Designing a minibinder against a PIN domain protein from Algoriphagus

The target is a predicted nucleic acid-binding protein from Algoriphagus that contains a PIN domain.

Target sequence: MVKIFLDTNVILDLLGKREPFYEDAKLFLNLHSNGLARLQIAESSLGNLYYLAFNVYKLEYSEFTLSEFITVCDILSAGKEVIYKSLNSNFKDKEDALQYYTALVNRCDFLITRDKKDFKYADEIPVISPKEFFAN

Starting binder: MTREEKEAAVEASKEIFQHGSQKQKNGLLRVMRAAARKDPAQLQEVYEMVRNDPGFSPEFVDLVRLKMQ

Computed backbone of the complex, before any changes:
């Protein structure tokens, strides 16, 4: 089944229902519920997601919302070799590198991000925005 | 995928093709193209499933066939 990796900001758009971005991001949930794709997140992103959801954005019902989201996701492990690749990469943001290499070693078919420029060195997986994914 | 999972995905695809928004159709097409590259034999099985079932429109059958190519 097609594996769609979601970066942290897309996940926050879903959890916080952040418009105008939520309009397109929510369609990934529909792909999953229809059995057309598997949604993928990096385990290494969960600490950041907890911090942002509970402490920065203080999302309403965030424990429940995050629990529901995790139910529909595959949680991908990185491991030591992925961490070394991310640290040694040309990425300006090493957390973005960690997400990319986690997606790569787990054979994700797409990496979804609103900020494609941050992933310009990601050349082995299609990097595409939610808007572009659902555009003609 | 199990046969049941394939049948459910095909039925969902038919619903999106017939009644989905343009964005849902666009997403479906992108996923189908990726699935065809990932597992061409599975897409062939889906084509055989839909071509012989009068519950699927000729347009949907043609869509599946085109994604095999």
């Amino acid at each position: 089944m097609v594996k769609i990796f979601l970066d942290t900001n897309v996940i926050l758009d879903l959890l916080g229902k952040r418009e105008p971005f939520y309009e397109d991001a929510k369609l990934f949930l529909n792909l999953h519920s229809n059995g057309l794709a598997r949604l993928q997140i990096a385990e290494s992103s969960l600490g950041n997601l907890y911090y942002l959801a509970f402490n920065v954005y203080k999302l309403e019902y965030s424990e429940f919302t995050l629990s529901e989201f995790i139910t529909v996701c595959d949680i991908l492990s990185a491991g030591k070799e992925v961490i070394y690749k991310s640290l040694n990469s040309n990425f300006k943001d090493k957390e973005d590198a960690l997400q990319y290499y986690t997606a790569l070693v787990n054979r994700c078919d797409f990496l979804i991000t609103r900020d494609k420029k941050d992933f310009k060195y990601a050349d082995e997986i299609p990097v595409i925005s939610p808007k572009e994914f659902f555009a003609n | 995928m199990t046969r049941e999972e394939k049948e459910a995905a095909v039925e969902a695809s038919k619903e999106i093709f017939q009644h989905g928004s343009q964005k849902q159709k666009n997403g479906l097409l992108r996923v189908m193209r990726a699935a065809a590259r990932k597992d061409p034999a599975q897409l062939q099985e889906v084509y055989e499933m839909v071509r012989n079932d009068p519950g699927f429109s000729p347009e949907f059958v043609d869509l599946v066939r085109l994604k095999m190519q």

Every structure and outcome here is a computer prediction, with nothing measured in a lab.

The first step is A12P, and my read is a probable loss in affinity against the starting design, our initial template. Binder Ala12, in helix 1, rests against target Asn34, and proline keeps that contact. The cost may lie in the backbone, since proline cannot donate the hydrogen bond that a helix needs.

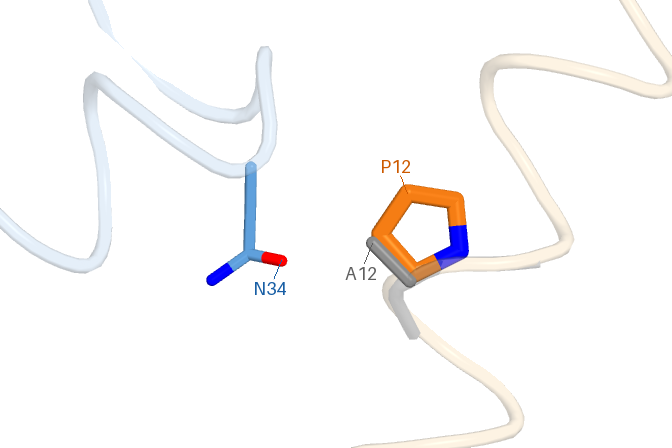
A12P beside target Asn34, with the old side chain in gray, the new one in orange and target residues in blue. Each close-up shows one of several predicted models, with close polar atoms joined by dashes; a bond that most other predictions lack is treated as absent in the text.

As for F17L with Q24E, the binder is predicted to bind about as well as before. Neither phenylalanine nor leucine at position 17 in helix 1 holds a contact with the target. Binder Gln24, in helix 2, only grazes target Leu27 and Asn30, as does glutamate. The template stays.

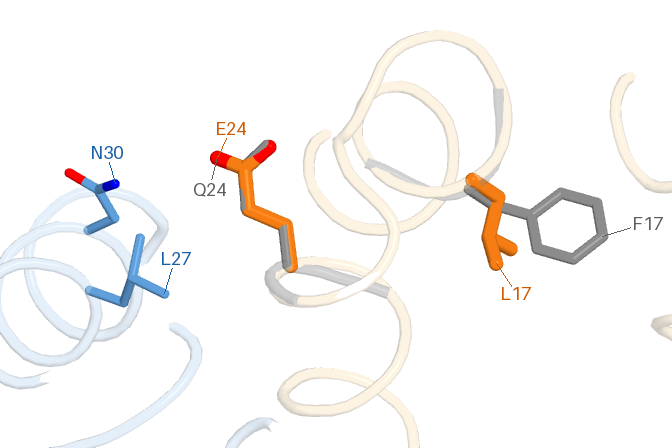
Q24E and F17L, with target Leu27 and Asn30.

The I16N variant's affinity is estimated to be far lower than the template's. Binder Ile16, in helix 1, brushes target Asn34 and Leu36, while asparagine brushes Asn30 and Asn34. A few contacts form elsewhere, and the salt bridge from binder Lys23 to target Glu23 breaks. Ile16 touches the target so lightly that its real job may be supporting the binder's helices, which a polar residue would do poorly.

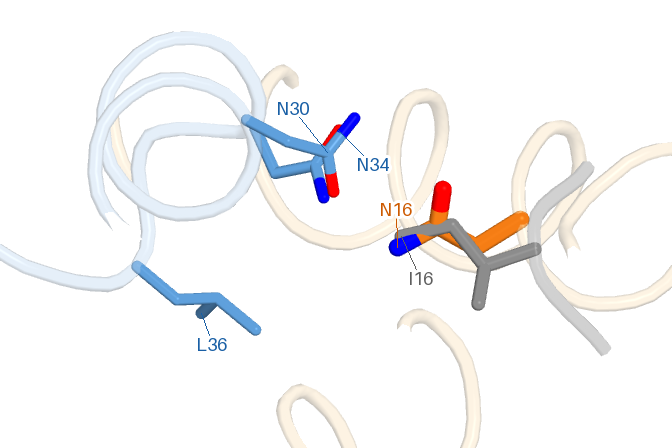
I16N, with target Asn30, Asn34 and Leu36.

With L28E and R30N together, the modelled complex forms much less readily. Both sit in helix 2. Binder Leu28 lies against target Leu36, whereas glutamate merely skims Leu31 and Asn34. Binder Arg30 stretches across target Phe110, Ile128 and Phe133 and hydrogen-bonds to the backbone of Glu132 and Phe133. The shorter asparagine bonds to the backbone of Phe133 and Asn136 but gives up Phe110 and Ile128. Binder Val31 also loses target Phe133. Reduced hydrophobic contact is a plausible cause, though the blame can't be divided between the replacements.

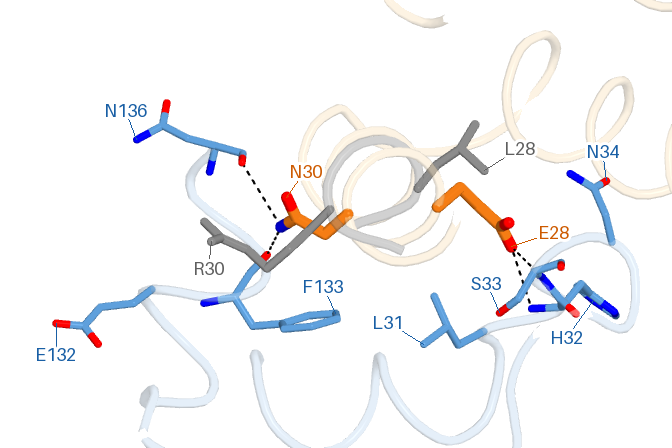
R30N and L28E, with target residues including Leu31, Asn34, Glu132, Phe133 and Asn136.

With Q24R, the binder is expected to bind just as tightly, and the template is unchanged. A light touch on target Leu27 and Asn30 becomes a light touch on Leu27 and Asn34. Having accepted either charge, binder position 24 looks like a tolerant spot at the rim.

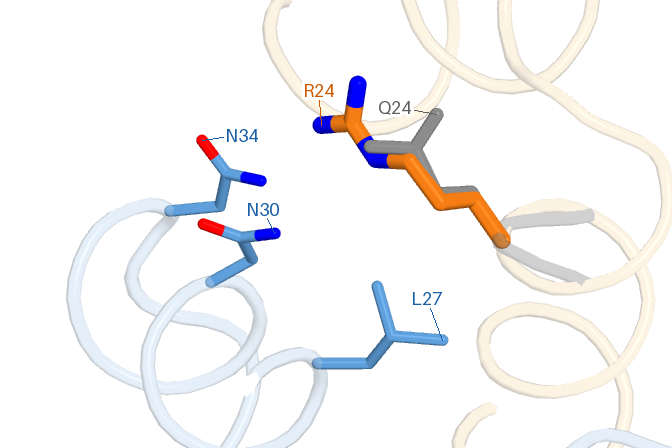
Q24R, with target Leu27, Asn30 and Asn34.

Here's my read on A41P with F60E: probably a gain in affinity, and the pair enters the template. Binder positions 41, in helix 3, and 60, in helix 4, have no lasting hold on the target before or after, so contacts don't explain the gain. An effect on the binder's own fold is possible, from either replacement or both.

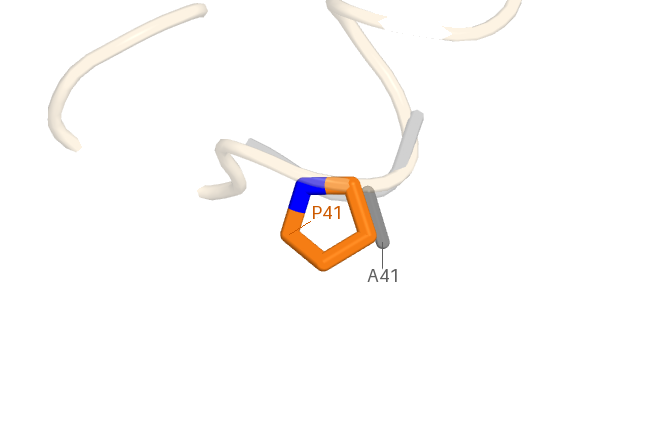
A41P, with no target residue near enough to draw.

As for L28F, the binder ends up binding far worse in the prediction. Phenylalanine meets target Leu36 just as binder Leu28 does, so the contacts offer no explanation. Perhaps the rigid ring fits less well than leucine's smaller, branched side chain.

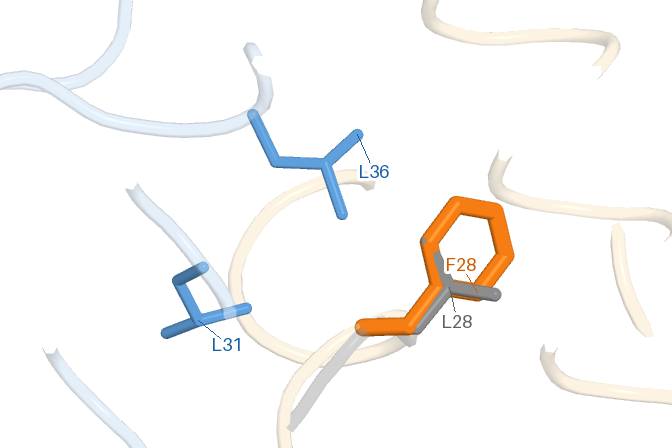
L28F, with target Leu31 and Leu36.

The variant combining Q24L and G27V has an estimated affinity far below the template's. The prediction can't place this binder reliably, so there are no new contacts to read. In the template, binder Gly27 in helix 2 lies just within reach of target Leu31, Phe133 and Phe134, where valine may not fit. Position 24 has tolerated other changes, so I suspect the valine, although this step doesn't isolate it.

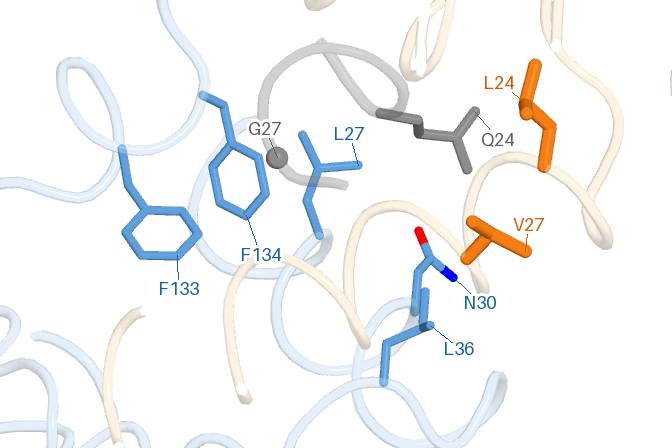
G27V and Q24L laid onto the earlier design's pose, with target Leu27, Asn30, Leu36, Phe133 and Phe134.

Upon K38R, the complex is predicted to form more readily, and the replacement joins the template. Binder Lys38, in helix 2, makes a salt bridge with target Asp109 and a hydrogen bond to the backbone of target Met1. Arginine keeps both, bonds to the backbone of target Arg107, and lies against target Lys3 despite their like charges. Its broad guanidinium group can serve several acceptors at once, which may help here.

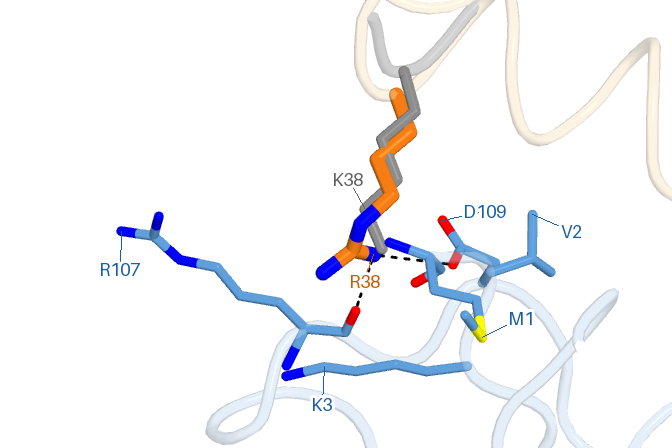
K38R, with target Met1, Val2, Lys3, Arg107 and Asp109.

With R38M, the binder is expected to bind much less tightly. Methionine is long but uncharged, and it trades the Asp109 salt bridge and the hydrogen bonds to the target backbone for a nonpolar contact with target Val2. Length alone seems insufficient.

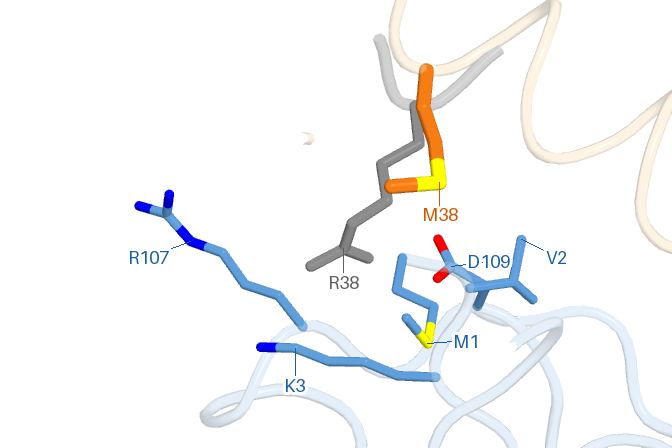
R38M, with target Met1, Val2, Lys3, Arg107 and Asp109.

My read on R38F is a probable large loss in affinity. The ring finds no stable partner on the target, and binder Val31 loses target Leu36. As with methionine, the likely problem is that nothing pairs with the negative charge of target Asp109.

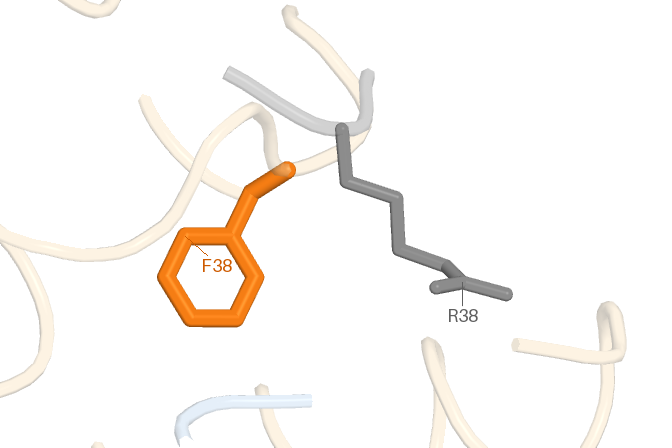
R38F with the old binder laid onto the new pose, and no target residue near enough to draw.

As for K67Q, the binder is predicted to bind better, so this variant becomes the template. Neither lysine nor glutamine at binder position 67, in helix 4, engages the target. The replacement removes a positive charge, but the contacts don't reveal why that would help.

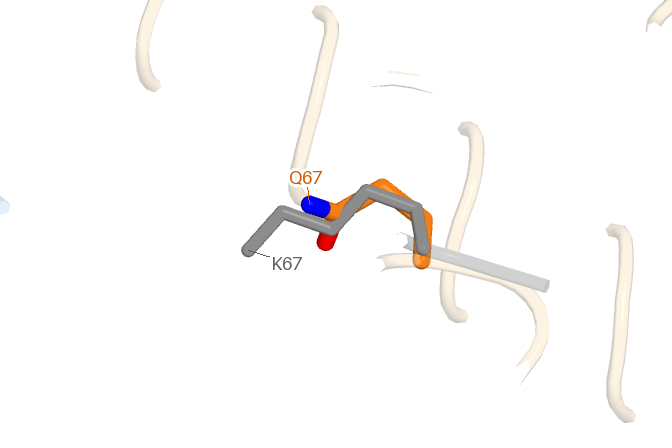
K67Q, with no target residue near enough to draw.

The G27A variant's affinity is estimated to be much lower than the template's. Binder Gly27 sits at the edge of contact with target Phe133 and Phe134. With alanine, the binder adopts a different pose and position 27 leaves the interface. Even a methyl group appears to be too much, which fits the earlier valine result and suggests that glycine lets helix 2 approach closely.

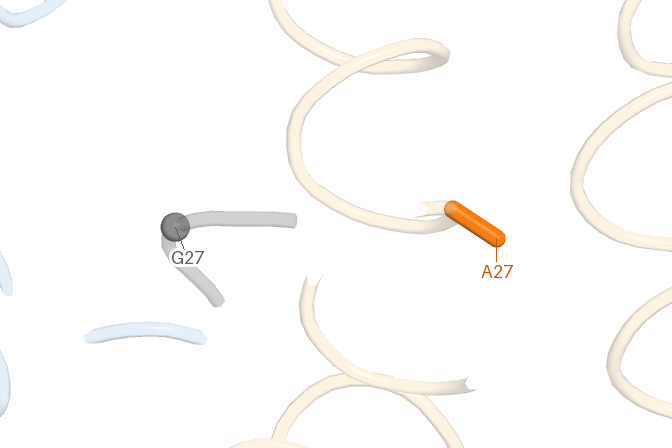
G27A with the old binder laid onto the new pose, and no target residue near enough to draw.

Upon A8I, the modelled complex forms about as readily, and the template keeps alanine. Either side chain at this helix 1 position only skims target Asn34. Binder Ala12 picks up a contact with target Leu36, to no evident benefit.

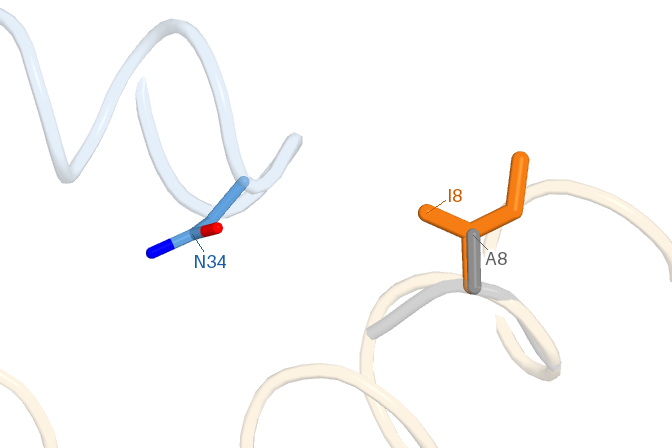
A8I, with target Asn34.

With R38K and E60F, the binder is expected to bind less tightly. Lysine keeps the salt bridge to target Asp109, loses Lys3, and bonds to the backbone of Met1 in place of Arg107. Binder position 60 stays clear of the target either way. Both replacements restore starting residues, and this step alone can't separate their effects.

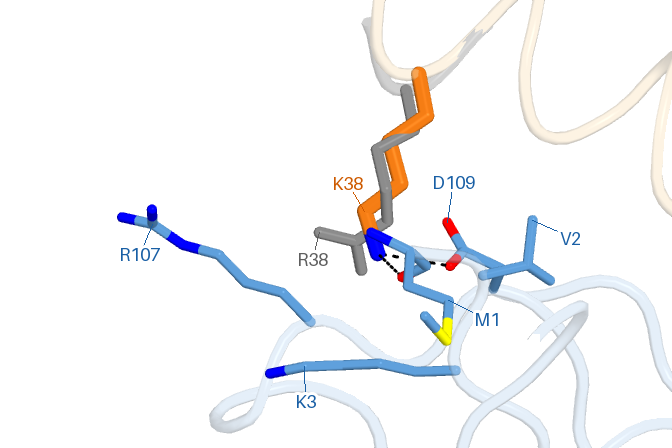
R38K, with target Met1, Val2, Lys3, Arg107 and Asp109.

Here's my read on K23T: probably no real difference, so the template stands. Binder Lys23, in helix 2, forms salt bridges with target Glu23 and Asp24 and leans on Leu27 and Phe134. Threonine keeps only the nonpolar contacts. The salt bridges apparently add little, perhaps because water competes for those charges.

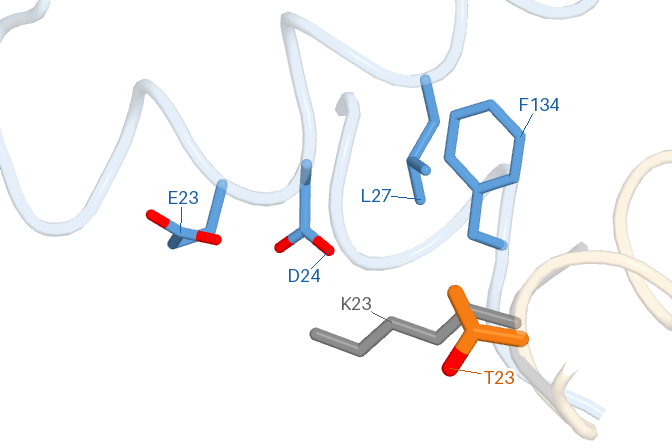
K23T, with target Glu23, Asp24, Leu27 and Phe134.

As for R38K alone, the binder is predicted to bind about as well as before, and the template retains arginine. Lysine again pairs with target Asp109 and swaps the Arg107 backbone for that of Met1. Arginine's earlier advantage doesn't show in this template, so the positive charge seems to be what counts most. The result also points to E60F as the source of the paired loss, and so suggests that binder Glu60 is useful.

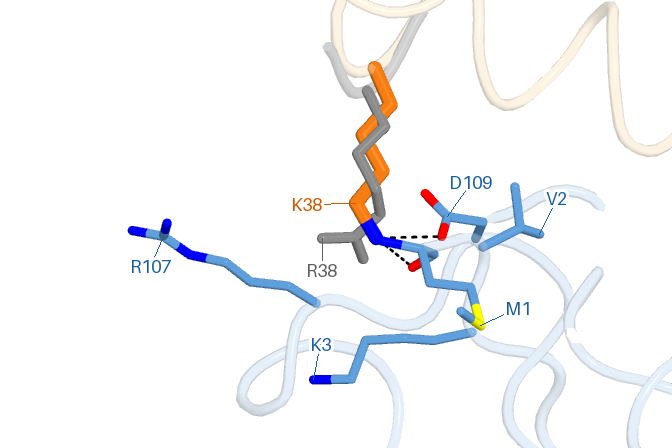
R38K, with target Met1, Val2, Lys3, Arg107 and Asp109.

The R30F variant's estimated affinity is lower than the template's. Phenylalanine preserves the contacts with target Phe110, Ile128 and Phe133, but cannot make arginine's hydrogen bonds to the backbone of Glu132, Phe133 and Ala135. This site seems to want both a long nonpolar stem and a polar tip.

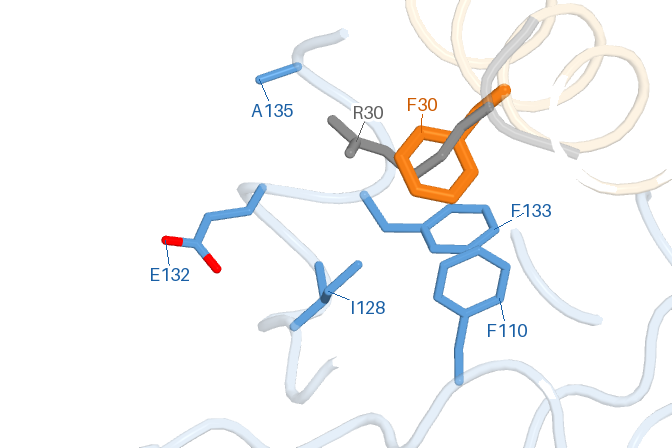
R30F, with target Phe110, Ile128, Glu132, Phe133 and Ala135.

With I16V and R30Y together, the complex is predicted to form less readily. Tyrosine covers the same hydrophobic patch as phenylalanine, and its hydroxyl recovers none of the backbone bonds. Valine gives up Ile16's faint contacts with target Asn34 and Leu36. Binder Leu28 also loses target Leu36, which binder Met1 and Ala9 now reach. The outcome resembles R30F, but either replacement could contribute.

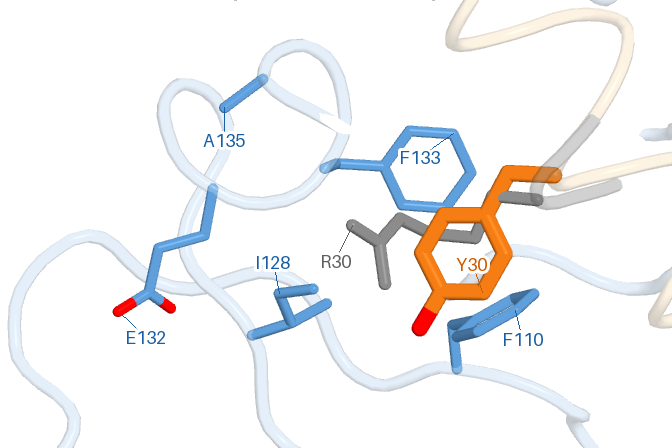
R30Y, with target Phe110, Ile128, Glu132, Phe133 and Ala135.

The best design carries K38R, A41P, F60E and K67Q. It is predicted to bind far better than the starting binder, with a confidently modelled interface.

Final binder: MTREEKEAAVEASKEIFQHGSQKQKNGLLRVMRAAARRDPPQLQEVYEMVRNDPGFSPEEVDLVRLQMQ

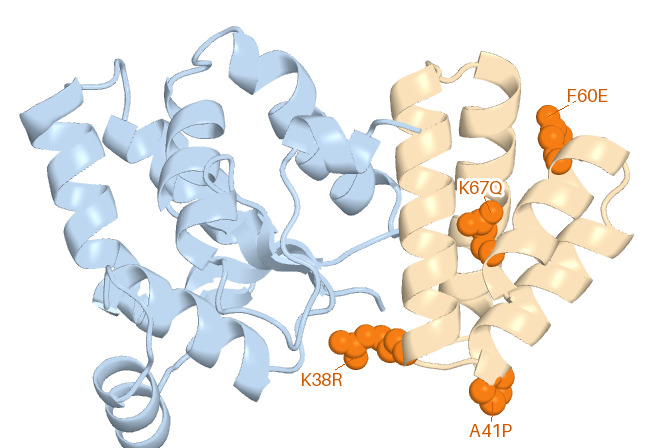
The whole final complex, with the target in pale blue, the binder in pale orange and the side chains that differ from the start as orange spheres.

Against this target, the predictions favor an interface carried by binder helix 2. They favor glycine at position 27, leucine at 28 against target Leu36, and arginine at 30 to span Phe110, Ile128 and Phe133 while bonding to the nearby target backbone. Position 38 needs a positive charge for target Asp109, with arginine at least as good as lysine. Binder Asn26 bonds to the backbone of target Phe134, and binder Val31 and Ala34 supply nonpolar contacts around target Val2, though none of these was varied.

Binder positions 8, 23 and 24 look more forgiving. Away from the interface, the predictions favor Gln67 and Glu60, the latter introduced alongside Pro41. They argue against proline at 12, asparagine in place of Ile16, even a small side chain at 27, phenylalanine at 28, an aromatic ring at 30 and a hydrophobic residue at 38.